# Side-chain swaps in an antibody Fv against a YdhG-like protein

The target was a YdhG-like domain-containing protein from Sphingomonas.

Target sequence: MCGGTLSGDIAARLADARRLVRAAWPGAVERSLKRSEGQTFLYAASATGAAVLRLVVDPPNLILHFAEGVRLSDPLCLLQGEGRRGRYICLGSPRIRDDGDVSALIHAAVAGMEPGG

Starting Fv, numbered sequentially along each chain: VH: EVQLVESGGGLVQPGGSLRLSCAASGFTLSSYSMHWVRQAPGKGLEWVSAILKDLPKNYYADSVKGRFTISRDNSKNTLYLQMNSLRAEDTAVYYCARTGGDDDIRTDGFAVWGQGTLVTVSS VL: DIQMTQSPSSLSASVGDRVTITCQASQDIDTWLNWYQQKPGKAPKLLIYDASELLTGVPSRFSGSGSGTDFTFTISSLQPEDIATYYCQQNYPFSWTFGQGTKVEIK

Co-folded model of the target and the binder:
Amino acid sequence: MCGGTLSGDIAARLADARRLVRAAWPGAVERSLKRSEGQTFLYAASATGAAVLRLVVDPPNLILHFAEGVRLSDPLCLLQGEGRRGRYICLGSPRIRDDGDVSALIHAAVAGMEPGG
Amino acid sequence: EVQLVESGGGLVQPGGSLRLSCAASGFTLSSYSMHWVRQAPGKGLEWVSAILKDLPKNYYADSVKGRFTISRDNSKNTLYLQMNSLRAEDTAVYYCARTGGDDDIRTDGFAVWGQGTLVTVSS
Amino acid sequence: DIQMTQSPSSLSASVGDRVTITCQASQDIDTWLNWYQQKPGKAPKLLIYDASELLTGVPSRFSGSGSGTDFTFTISSLQPEDIATYYCQQNYPFSWTFGQGTKVEIK
Repeated sequence: MCGGTLSGDIAARLADARRLVRAAWPGAVERSLKRSEGQTFLYAASATGAAVLRLVVDPPNLILHFAEGVRLSDPLCLLQGEGRRGRYICLGSPRIRDDGDVSALIHAAVAGMEPGG
Repeated sequence: EVQLVESGGGLVQPGGSLRLSCAASGFTLSSYSMHWVRQAPGKGLEWVSAILKDLPKNYYADSVKGRFTISRDNSKNTLYLQMNSLRAEDTAVYYCARTGGDDDIRTDGFAVWGQGTLVTVSS
Repeated sequence: DIQMTQSPSSLSASVGDRVTITCQASQDIDTWLNWYQQKPGKAPKLLIYDASELLTGVPSRFSGSGSGTDFTFTISSLQPEDIATYYCQQNYPFSWTFGQGTKVEIK
């Protein structure tokens, strides 16, 4: 459930989220796709690799989506969604207490989905 | 049995208003993202509006923004489309549709459709 | 925003023929593309989601492939009951766009 919203300065909130992803996954290659009402940042191990995670910007929401989230260890039960593969968290959610919660999920995703190479 | 039934279509003059209903049975409507899709006579499908399961934002095609409002009443398990300031180009069969998945991000397409209700906007 | 261009707009083929329909997105939509069948006077029916995933109960003669911007829908052996209009539709977050449709007829 995406109960908390990123009101106000979503640009600043997005910048913080992108920094967090880079800190947790320094080797990530970032690509972006823009829409008139939002933007998605894709993170992969290479410029042509499959996305491991995505930052989905759809104001007022900022969402971190894990492409194979169903396979992630989530001992704090932060992941949302009931789809066949993906899971997500809303970065404004009150269930997330600090950046460490988010970083742990990113690290788990990288460890479980690293391509050969 | 999962089912969607639209109602409320009819003939209306330009500038008029109409409210469409979509009654859901066999599932809890608030557990899925719900959509309206329309089809003008002899034309293709056009997505109109969405109300998401978890995310608190509703979505509209540019052609209907500011004139149409999607909503739902969970106690009646019913989806609505309030249509104001109707124009001749809004003439279409209106379908309600449910996604195949129950995730607001990855929805797996529109797996359940109603039969449609015809809206005719004419002088 | 994301536009979907579907080709051809119509085609005519014999029973047993292989039929191919293509769909091109104006931007990379990964595999977030669905295919629908609509018979005259009926609501659309979802056949394929996520570019290539066949919905349960859909005959195996239907298939889909592609990723990024270029997608293909195939009927391996056209049957009389396959007369319909077929639509592609993208659902990359938070956008929903149908192609203009392809009418399939039997010669």

All structures and outcomes were computed, with nothing measured in a lab.

## The light-chain loops and their neighbours

The first mutant, light p.Asp30Trp, replaced a CDR-L1 residue that formed a salt bridge with target Arg54. The result was a predicted loss of affinity. No reliable pose emerged, but losing the charge and adding a bulky indole may both have hurt.

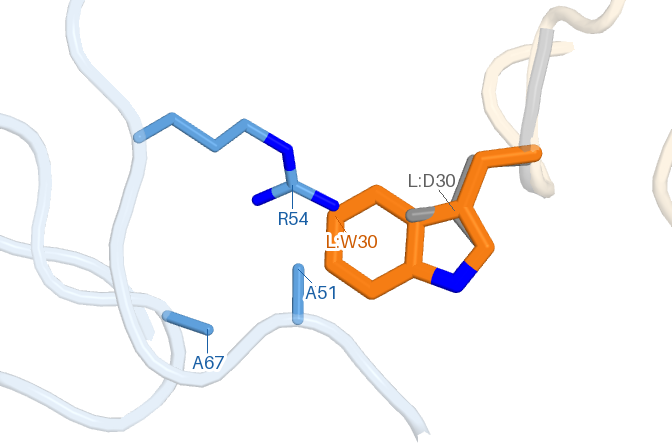
Light p.Asp30Trp near target Ala51, Arg54 and Ala67, with the old side chain gray, the new one orange and target residues blue. Here and below, any dashes link polar atoms that lie close in one sampled model; the discussion ignores those that don't recur across predictions.

Heavy p.Asp54Gln + light p.Asp30Tyr changed that position again, along with a CDR-H2 aspartate that touched target Met1 and hydrogen-bonded to Tyr88. With both swaps made, binding was predicted to stay about the same. Heavy Gln54 kept the hydrogen bond, while light Tyr30 met target Ala50 and Ala67 and hydrogen-bonded to Glu68. Heavy Lys53 also paired with target Glu82. These contacts may have offset the lost bridge.

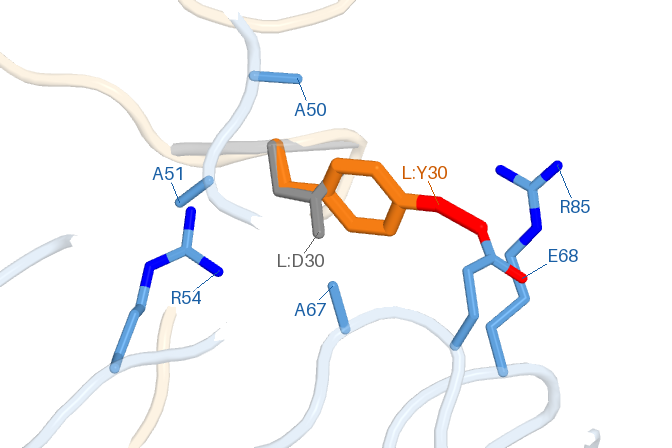
Light p.Asp30Tyr with target Ala50, Arg54, Ala67 and Glu68.

Light p.Asp50Thr + p.Tyr92Lys altered a CDR-L2 residue that grazed target Arg85 and a CDR-L3 ring resting on target Leu33 and Thr40. This mutant was predicted to perform far worse than the running best. Its placement was uncertain, and the two effects could not be separated.

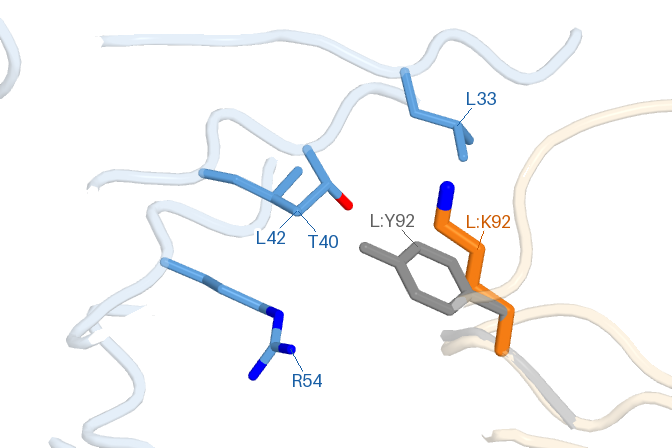
Light p.Tyr92Lys from the double mutant, near target Leu33, Thr40 and Arg54.

Light p.Tyr92Lys then came alone, removing the same ring. The modelled grip was much weaker, so this swap sufficed to do the damage. There was no dependable pose, though a lysine was plausibly unwelcome near target Arg35 and Arg54.

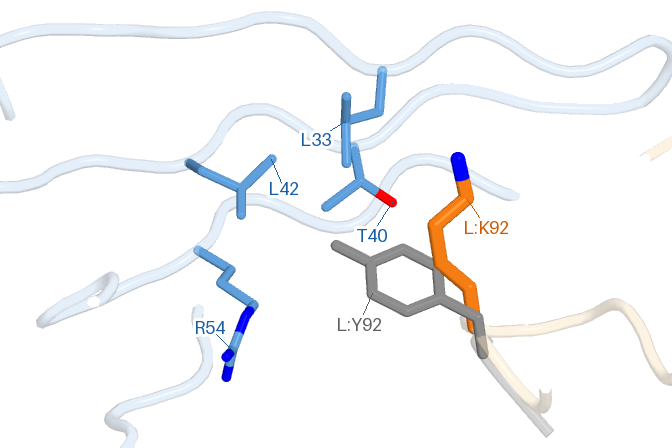
Light p.Tyr92Lys alone, near target Leu33, Thr40, Leu42 and Arg54.

Light p.Phe94Gly removed a CDR-L3 ring that lay against target Val56, Asp58 and Ile63, at a residue whose backbone hydrogen-bonded to Arg35. The mutant was expected to bind far less tightly, and it found no convincing pose. Glycine probably left the largely hydrophobic patch uncovered and loosened the loop.

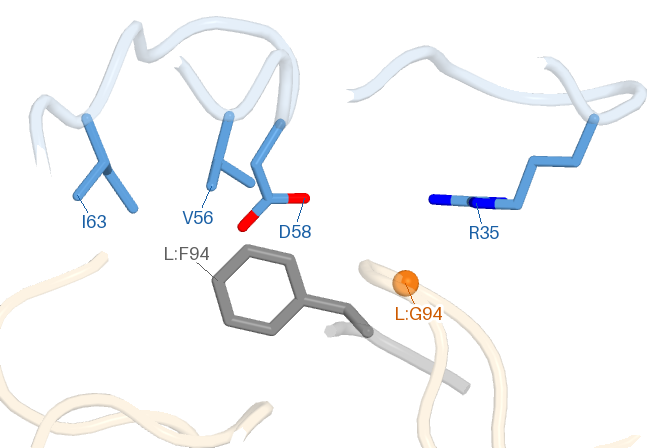
Light p.Phe94Gly with target Arg35, Val56, Asp58 and Ile63.

Light p.Phe94Tyr added just a hydroxyl to the ring on that patch. Predicted affinity fell, though less than with glycine. The pose was again unresolved, but the site may have lacked room or a partner for the polar group.

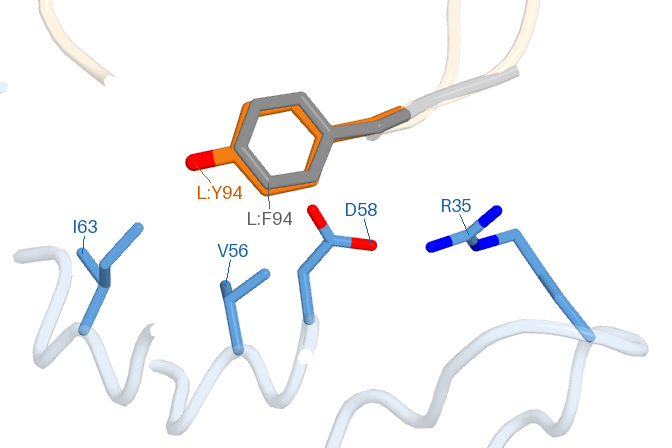
Light p.Phe94Tyr with target Arg35, Val56, Asp58 and Ile63.

## Heavy CDR-H2 and CDR-H3, with light CDR-L1

Heavy p.Lys57Tyr + light p.Gln27Glu changed two contacts. The CDR-H2 lysine formed a salt bridge with target Asp58 and a hydrogen bond to the Pro59 backbone; the CDR-L1 glutamine touched target Leu33 and bonded to the Lys34 backbone. When both swaps were made, computed binding was far worse, with no trustworthy pose. Each removed a hydrogen-bond donor of the original kind, so either could have contributed.

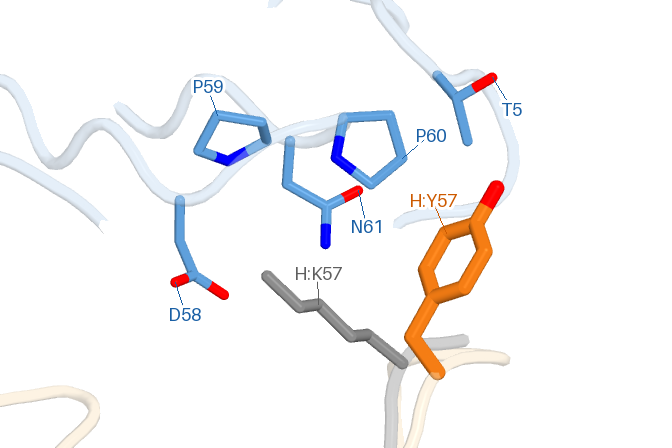
Heavy p.Lys57Tyr near target Asp58, Pro59 and Asn61.

Heavy p.Arg106Lys replaced a CDR-H3 arginine lying close to the like-charged target Arg85. Against the target, it was predicted to perform better, and it became the running best. The lysine only brushed target Arg54. Light Asp30 now paired with target Arg31, and heavy Asp102 left the like-charged target Glu82, although heavy Asp108 lost its bridge to target Arg84. Reduced repulsion may have helped.

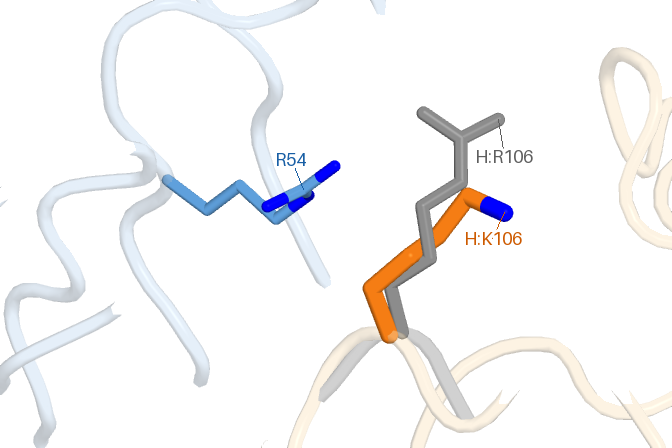
Heavy p.Arg106Lys with target Arg54.

Heavy p.Tyr59Pro removed a CDR-H2 ring that both leaned on and hydrogen-bonded to target Asp58. With this swap, the modelled grip weakened. Proline made no lasting contact, the pose shifted, and heavy Lys57 lost its bond to target Pro59. The tyrosine had probably helped position its neighbour.

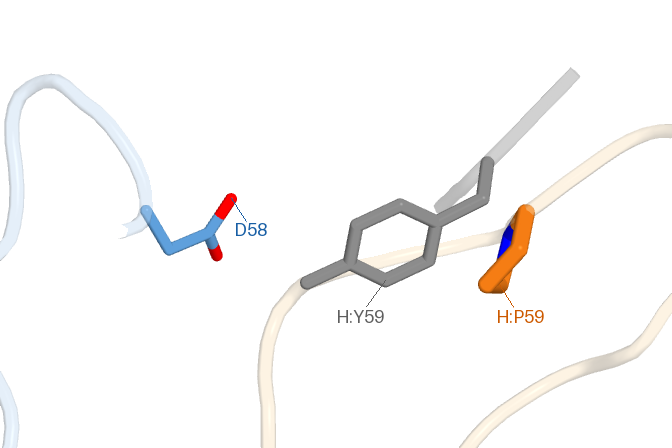
Heavy p.Tyr59Pro with target Asp58.

Heavy p.Lys53Ser shortened a CDR-H2 residue that touched target Glu82 and bonded to its backbone. The mutant was expected to bind about as well as the running best, which was retained. Serine kept a backbone-to-backbone bond with Glu82, while the pose shifted and contacts with target His65 and Tyr88 were lost. The long side chain seemed dispensable.

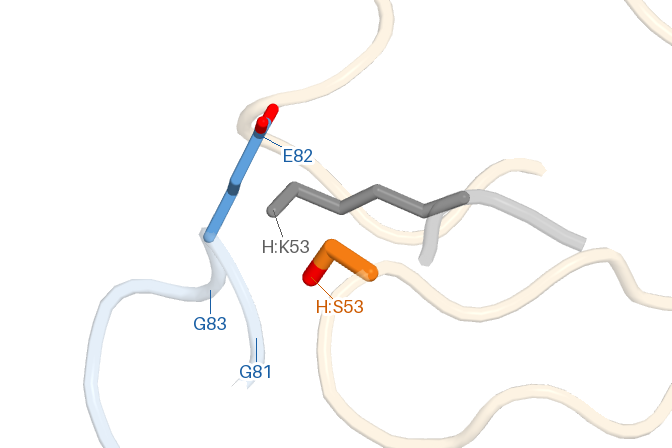
Heavy p.Lys53Ser with target Gly81, Glu82 and Gly83.

Light p.Asp30Trp was tried again, now that the aspartate paired with target Arg31. This time the predicted loss was large, and no stable placement appeared. Since tyrosine had been tolerated in a double mutant, tryptophan's size or shape may have mattered alongside the lost charge.

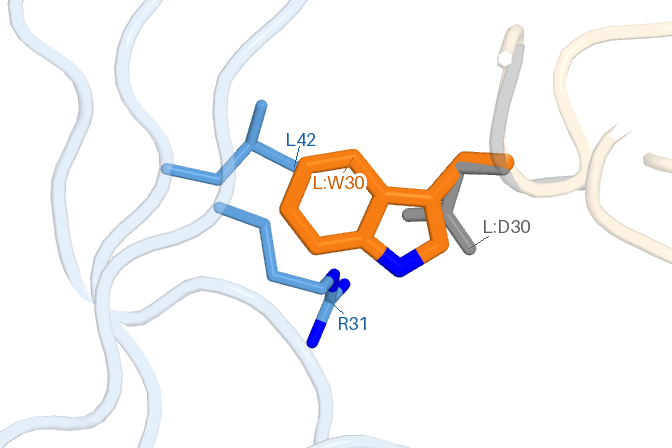
Light p.Asp30Trp near target Arg31 and Leu42.

Heavy p.Tyr59Thr put a shorter hydroxyl-bearing residue in place of the ring bonded to target Asp58. Once this swap was made, predicted binding was far worse. Threonine held no steady contact, and bonds to target Pro59 and Ser36 disappeared despite new light-chain contacts with Arg35. Like proline, it apparently lacked tyrosine's reach.

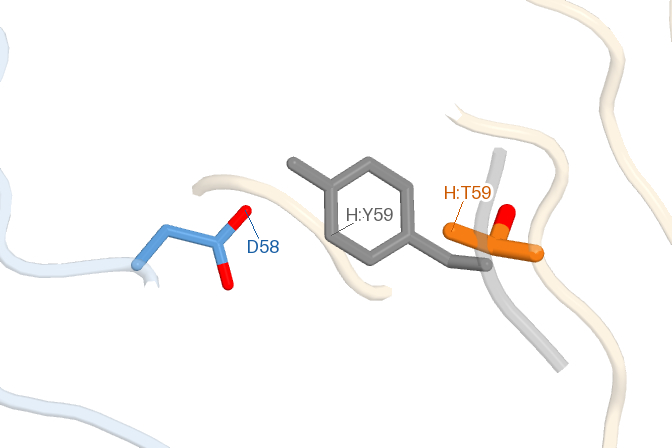
Heavy p.Tyr59Thr with target Asp58.

Heavy p.Lys57Ser changed only the lysine that engaged target Asp58 and Pro59. It was predicted to perform far worse than the running best, and its pose was unreliable. Serine, like tyrosine earlier, could not form the salt bridge, suggesting that the positive charge mattered.

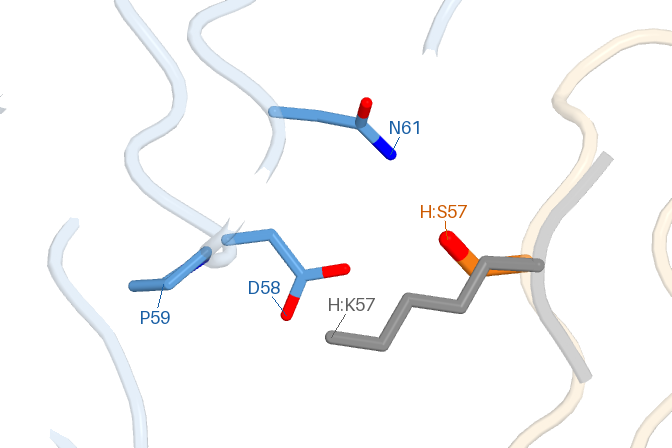
Heavy p.Lys57Ser near target Asp58, Pro59 and Asn61.

Heavy p.Leu55Val trimmed a CDR-H2 side chain nestled against target Ile63 and Tyr88. The computed grip became much weaker. Valine only skimmed target Cys2 and Asn61, so the shorter, beta-branched residue probably could not fill the same space.

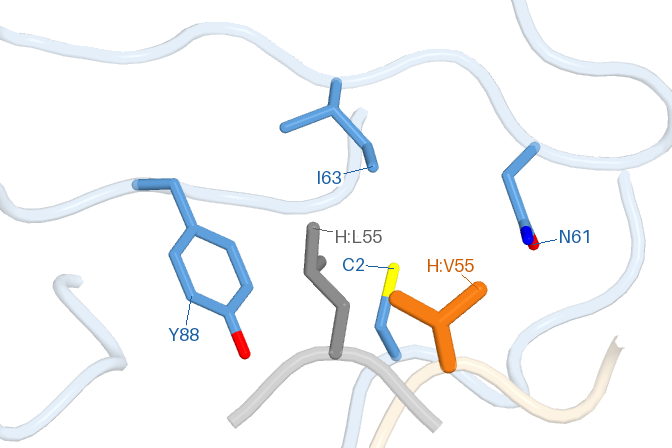
Heavy p.Leu55Val with target Cys2, Asn61, Ile63 and Tyr88.

## Light CDR-L3, heavy CDR-H1 and CDR-H3

Light p.Tyr92Asp replaced the ring that now covered target Leu33, Thr40 and Leu42. The mutant was expected to bind more tightly and became the running best. Aspartate retained only the Leu33 contact. Elsewhere, heavy Asp108 regained target Arg84 and light Trp32 reached target His65, while light Asp30 lost target Arg31. Given the result with lysine, charge probably mattered more than ring packing on this arginine-rich surface.

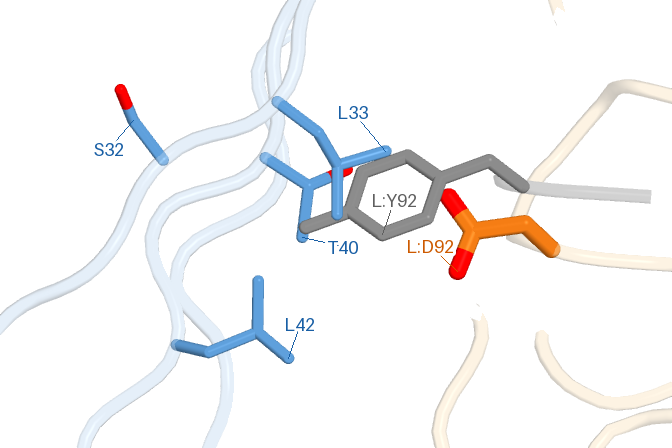
Light p.Tyr92Asp with target Leu33, Thr40 and Leu42.

Heavy p.Leu29Phe + p.Gly100Ser changed residues in CDR-H1 and CDR-H3, neither in steady contact with the target. Predicted affinity rose, and both swaps were kept. Heavy Phe29 still made no lasting contact and heavy Ser100 just grazed target Arg84, but light Asp92 gained a salt bridge to target Arg35. An indirect effect on loop shape was possible; neither swap could be credited alone.

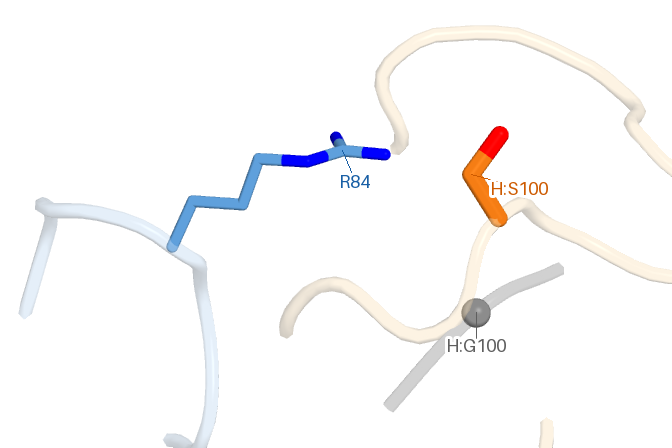
Heavy p.Gly100Ser with target Arg84.

## The whole interface

The overall best carried heavy p.Leu29Phe + p.Gly100Ser + p.Arg106Lys and light p.Tyr92Asp. It was predicted to bind far better than the starting Fv, with a confidently modelled interface.

Final sequence: VH: EVQLVESGGGLVQPGGSLRLSCAASGFTFSSYSMHWVRQAPGKGLEWVSAILKDLPKNYYADSVKGRFTISRDNSKNTLYLQMNSLRAEDTAVYYCARTSGDDDIKTDGFAVWGQGTLVTVSS VL: DIQMTQSPSSLSASVGDRVTITCQASQDIDTWLNWYQQKPGKAPKLLIYDASELLTGVPSRFSGSGSGTDFTFTISSLQPEDIATYYCQQNDPFSWTFGQGTKVEIK

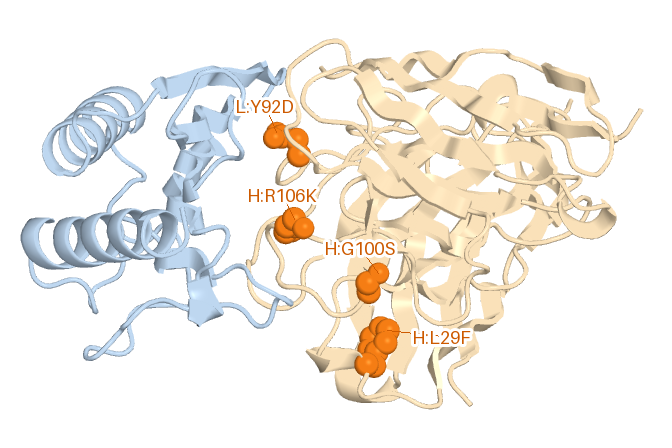
The final complex, with the target pale blue, the binder pale orange and the changed side chains as orange spheres.

The predictions favored acidic side chains facing the target's arginines, notably light Asp92 near Arg35 and light Asp30 near Arg54, although the latter could give way to tyrosine in one pairing. Target Asp58 called for a long cation at heavy 57 and a tyrosine at heavy 59. The hydrophobic surface around target Ile63 favored phenylalanine at light 94 and leucine rather than valine at heavy 55. Lysine did better than arginine at heavy 106, while heavy 53 tolerated serine.

The predictions argued against lysine at light 92, tryptophan at light 30, an added hydroxyl at light 94, and shorter side chains at heavy 55, 57 and 59 or light 94.